Side-chain swaps in a minibinder against a Pcc1-like subunit

The target is an archaeal Pcc1-like subunit of the KEOPS complex: MLTPKKSEPVSLVLRVKHAKAEALAAAMITEANVTRDGEIVTISENSETFVDMRARWNSVLRGISAADEALNSIQQ

The starting design is a minibinder of 94 residues: SDLVDRLIIFKIDLSSLDPEIRKAMEKPVKLFIELSKEVVEKTKKAKSASEMLRIVMFFSVLADAMAKLESGEPGAEEKAEKIFEEFKKYLESL

Modelled complex:
Amino acid sequence: MLTPKKSEPVSLVLRVKHAKAEALAAAMITEANVTRDGEIVTISENSETFVDMRARWNSVLRGISAADEALNSIQQ
Amino acid sequence: SDLVDRLIIFKIDLSSLDPEIRKAMEKPVKLFIELSKEVVEKTKKAKSASEMLRIVMFFSVLADAMAKLESGEPGAEEKAEKIFEEFKKYLESL
């Protein structure tokens, strides 16, 4: 290996279009690497291993699903 | 309205793994990537973010199987094959 450091071997990006994207992104900002462009919330995760990615993935997916459900139960 | 979603696995580098585990993961990694692309295709037809996220959450079962393969759990290869096949059938039913 010519370089002493490599990028993390597992990288996942999830993009979610949501009518309440600003609120969704705000709900997720402490849970994940989150950015928003209009109605699209982008979540990026990187890890060295699938074991770490599993933990991050499950946490992010459960968090965003819970936030989505909460936002859908609140009228506009 | 259109849901624009993607699940992208940019890099998978197994070189730091034990050689036995690395060899065991070669095929499962290919399947994981292929199924993630099918998840993206199926989520394009979802009517809401909630439906899309439900489909993506089932994908977490595959991530769990990959983690068990990576950690060298006994029987993980056989279990992963069954899980990947069941998930593929699930996606086809959508």

The site has two parts. The binder's first strand runs along a target strand that includes Arg15 and Lys17. Its second helix lies against a helical face, where the target presents hydrophobic Phe50, Trp57 and Leu61 alongside charged Arg54 and Asp68. All structures and outcomes here are computational predictions, untested by experiment. Each trial makes one swap in the baseline, the best binder so far.

Trial 1 makes A63F in the second helix, and computed binding goes up sharply. Alanine only grazes the target's Arg54 and Trp57, whereas phenylalanine rests against both and reaches Phe50 and Met53. The ring probably fills space that a methyl group leaves empty. This variant becomes the baseline.

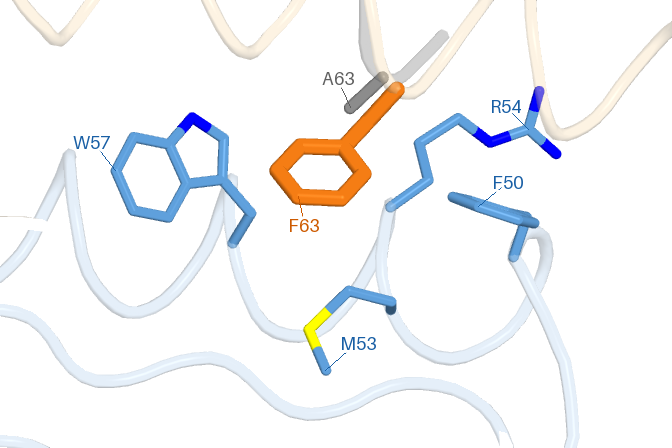
A63F, with the old side chain in gray, the new one in orange, and target Phe50, Met53, Arg54 and Trp57 in blue. Here and below, any dashes link polar atoms that lie close in one sampled model; a bond that most other predictions lack is treated as absent in the text.

Trial 2, R6E in the first strand, ranks lower. Arginine hardly meets target Arg15, while glutamate forms a salt bridge and a backbone hydrogen bond with it. Binder Leu7 loses its contact with the same residue, which may offset those gains. Arg6 stays.

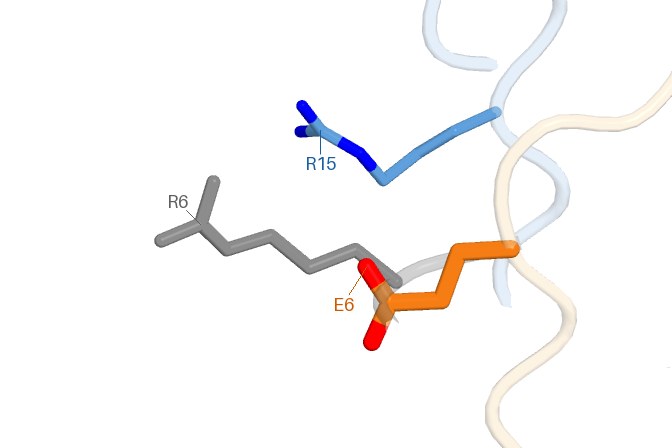
R6E beside target Arg15.

In trial 3, the strand swap D5V makes predicted affinity rise greatly. Aspartate has no steady partner, and valine only brushes target Leu14, Arg15 and Val16. The benefit may be indirect, since valine favors a strand conformation far more than aspartate does. Binder Leu3 now meets target Val16 and His18, and Ser1 hydrogen-bonds to target Asp68, although binder Ser50 loses its bonds to Asp68 and Asn72. The swap is carried forward.

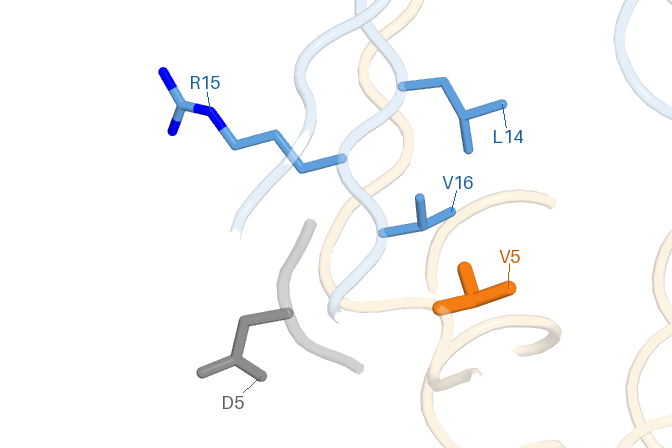
D5V near target Leu14, Arg15 and Val16, with the old binder laid onto the new pose.

Trial 4 repeats R6E on this baseline, and computed binding goes down. Both residues form a backbone hydrogen bond with target Arg15 and lie against Arg15, Lys17 and Ile40. Glutamate removes a like-charge pairing with Lys17, but binder Ser1 and Met57 lose their contacts with target Asp68 and Leu61. Relieving an apparent repulsion need not improve the whole interface.

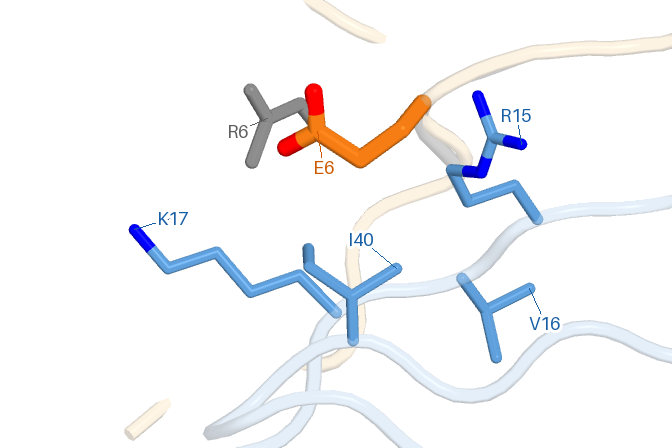
R6E among target Arg15, Val16, Lys17 and Ile40.

Trial 5 places I9R farther along the strand and is predicted to be very harmful. Arginine keeps the backbone hydrogen bond to target Val13 and adds contact with it, but binder Leu3 draws away from target Val16, and Arg6 from Arg15. The branched isoleucine may hold the strand in a more suitable shape.

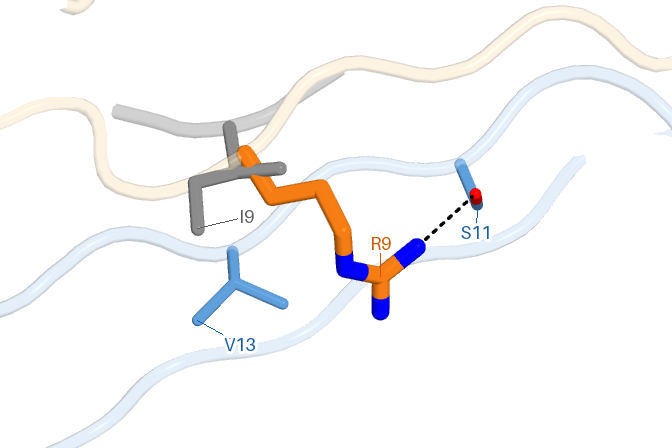
I9R beside target Ser11 and Val13.

With V4W in trial 6, computed binding is about unchanged. Valine and tryptophan make the same backbone hydrogen bond to target Lys17, and the large ring finds no new partner. The baseline keeps valine.

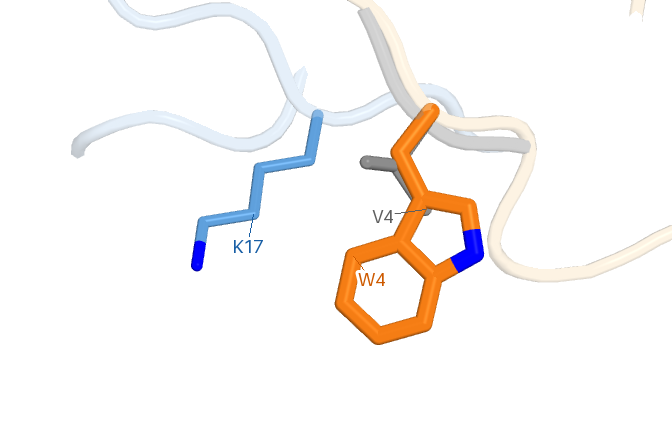
V4W beside target Lys17.

Trial 7 tests I8M in the strand, and predicted affinity falls. Isoleucine sits against target Trp57, and methionine touches Leu14 as well. Its greater flexibility and weaker strand preference may cost more than the extra reach returns.

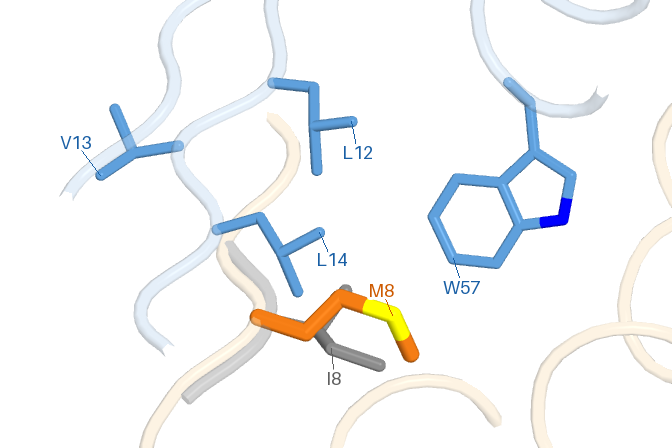
I8M with target Leu12, Val13, Leu14 and Trp57.

Trial 8, I12H at the strand's end, ranks far lower. Histidine retains isoleucine's contact with target Phe50 and adds Val10, while binder Phe10 shifts from target Trp57 toward those two residues. A polar ring probably suits this hydrophobic corner poorly.

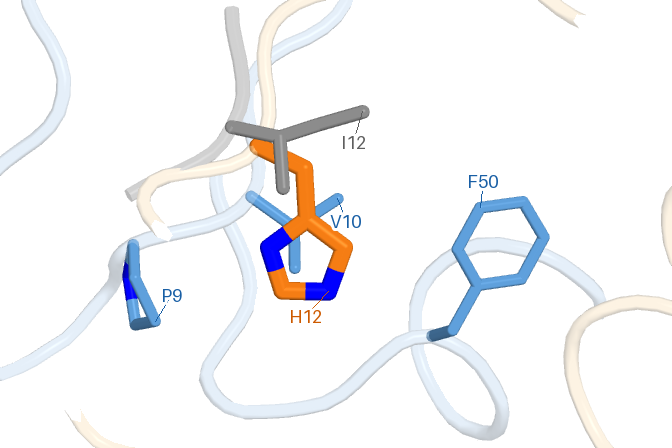
I12H with target Pro9, Val10 and Phe50.

At the same position, I12V in trial 9 is predicted to be harmful. Valine still meets target Phe50, though the distant bond from binder Ser1 to target Asp68 disappears. Taken with histidine, this suggests that the position needs both the hydrophobic character and the full size of isoleucine.

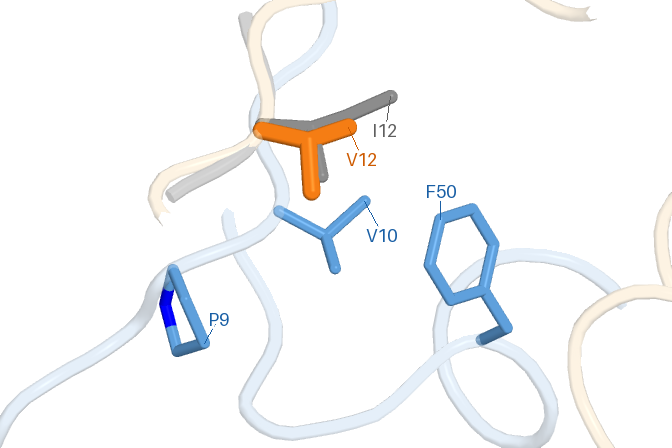
I12V with target Pro9, Val10 and Phe50.

Trial 10 makes R6Y, and computed binding goes down steeply. Tyrosine preserves arginine's backbone bond and its contacts with target Arg15, Lys17 and Ile40, and also reaches Val16. The contacts do not explain the drop.

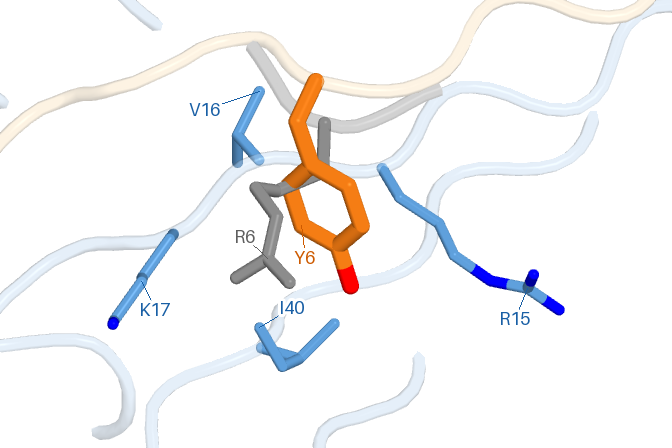
R6Y among target Arg15, Val16, Lys17 and Ile40.

After V4E in trial 11, predicted affinity falls sharply. Glutamate keeps the backbone bond to target Lys17 and leans against it without forming a salt bridge, while binder Ser1 loses its bond to target Asp68. Since tryptophan is tolerated here, charge or weaker strand preference is a likelier cause than size.

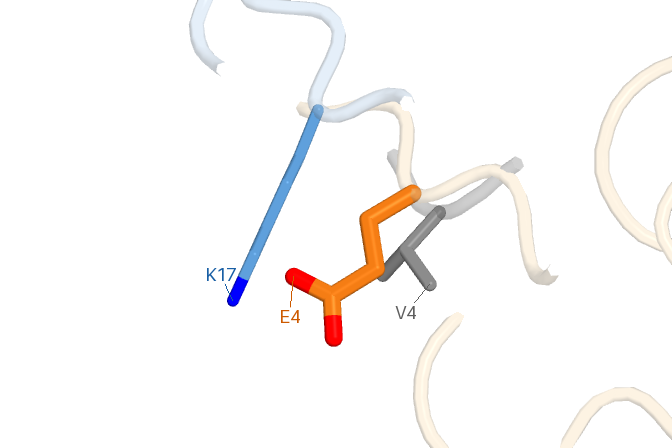
V4E beside target Lys17.

Trial 12 puts L7P in the middle of the strand and ranks much lower. Leucine lies against target Arg15 and shares a backbone hydrogen bond with it. Proline loses both interactions and only skims target Val13 and Leu14. Lacking an amide hydrogen, it probably interrupts the pairing of the strands.

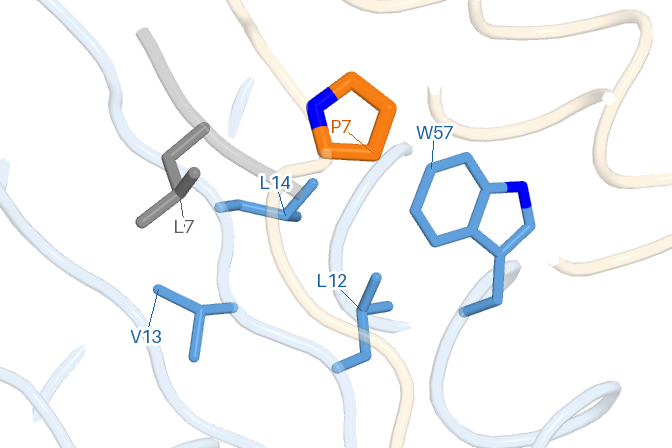
L7P near target Leu12, Val13, Leu14 and Trp57, with the old binder laid onto the new pose.

In trial 13, M57E in the second helix sends computed binding down. Methionine rests on target Leu61, which glutamate scarcely reaches. A carboxylate is likely a poor cover for this hydrophobic patch.

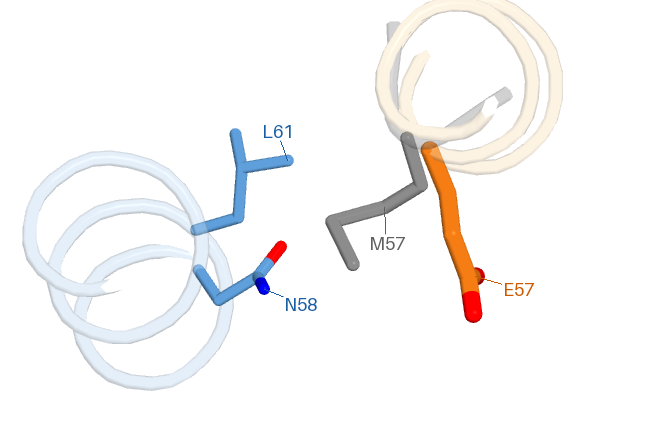
M57E beside target Asn58 and Leu61.

Trial 14 makes L7E, which is predicted to be helpful. Glutamate keeps leucine's backbone bond and close contact with target Arg15 and adds a salt bridge to it. Unlike proline, it seems to complement the target's charge while leaving the strands paired. Binder Ser1 loses its bond to target Asp68, so that bond appears dispensable. The swap joins the baseline.

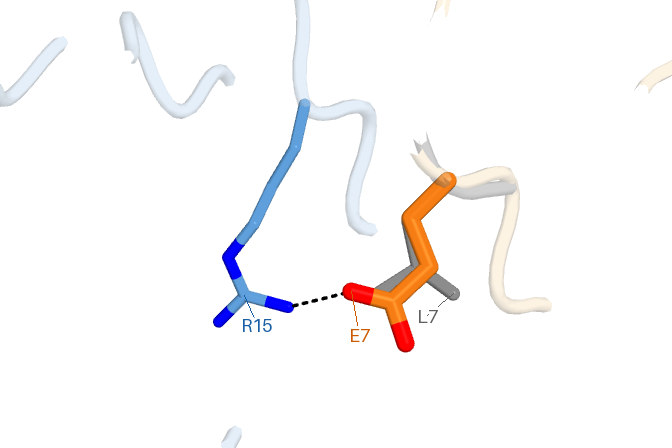
L7E beside target Arg15.

Trial 15, V4I, is predicted to be harmless but brings no clear gain. Isoleucine keeps the backbone bond to target Lys17 and adds contact with it, and binder Ser1 regains its bond to target Asp68. The two branched residues seem interchangeable, and valine stays.

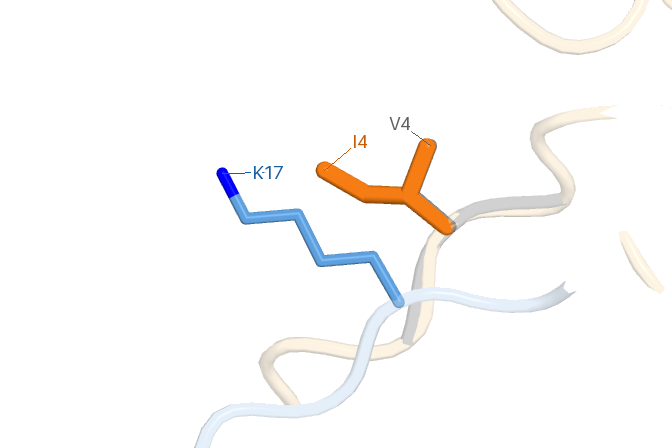
V4I beside target Lys17.

Trial 16 tests V56L in the second helix and ranks about level with the baseline. Either residue nestles against target Trp57 and Leu61, so the larger one gains no partner. Binder Glu7 and Phe32 fit less closely against target Arg15 and Phe50, respectively. The swap is not kept.

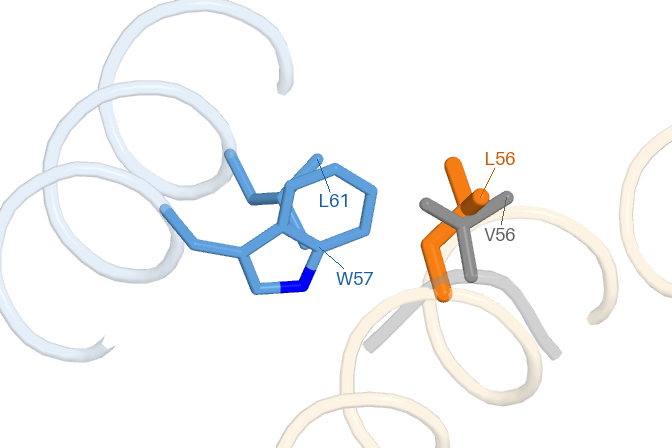
V56L with target Trp57 and Leu61.

In trial 17, D2N in the binder's opening loop leaves predicted affinity about the same. Asparagine retains the backbone bond to target Ala19 and trades contact with His18 for a hydrogen bond to Asn72, apparently an even exchange. Aspartate remains.

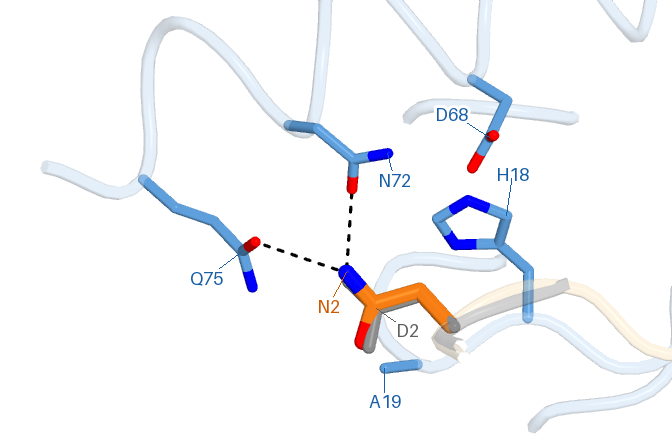
D2N with target His18, Ala19, Asp68, Asn72 and Gln75.

The best design of the series carries D5V, L7E and A63F, and ranks far higher than the start: SDLVVREIIFKIDLSSLDPEIRKAMEKPVKLFIELSKEVVEKTKKAKSASEMLRIVMFFSVLFDAMAKLESGEPGAEEKAEKIFEEFKKYLESL

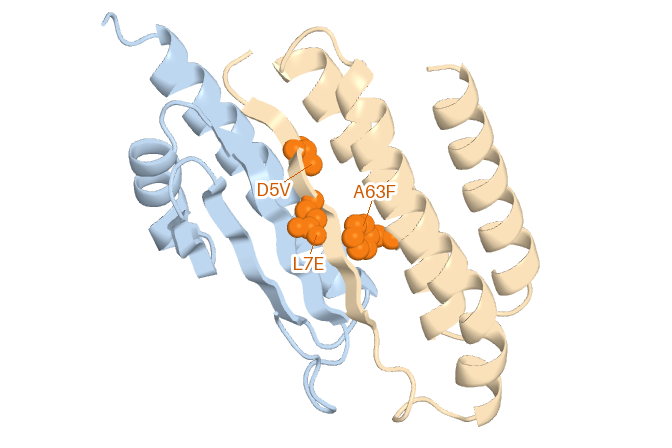
The whole final complex, with the target in pale blue, the binder in pale orange, and side chains that differ from the start as orange spheres.

Along the target's strand, the predictions favor an unbroken partner strand, with backbone hydrogen bonds spread from binder position 2 to 13. They prefer valine to aspartate at position 5, arginine to glutamate or tyrosine at 6, and glutamate at 7, where it pairs with target Arg15. Isoleucine does best among the residues tried at binder positions 8, 9 and 12, while position 4 accepts hydrophobic side chains of quite different sizes.

On the helical face, the predictions favor hydrophobic cover: phenylalanine at binder position 63 against target Phe50 and Trp57, with valine or leucine at 56 and methionine at 57 over target Leu61. Binder Asp64 adds a salt bridge to target Arg54, though no swap tests its worth. The changes to avoid in the binder are proline within the paired strand, glutamate at 4 or 57, arginine at 9, and a smaller or polar side chain at 12.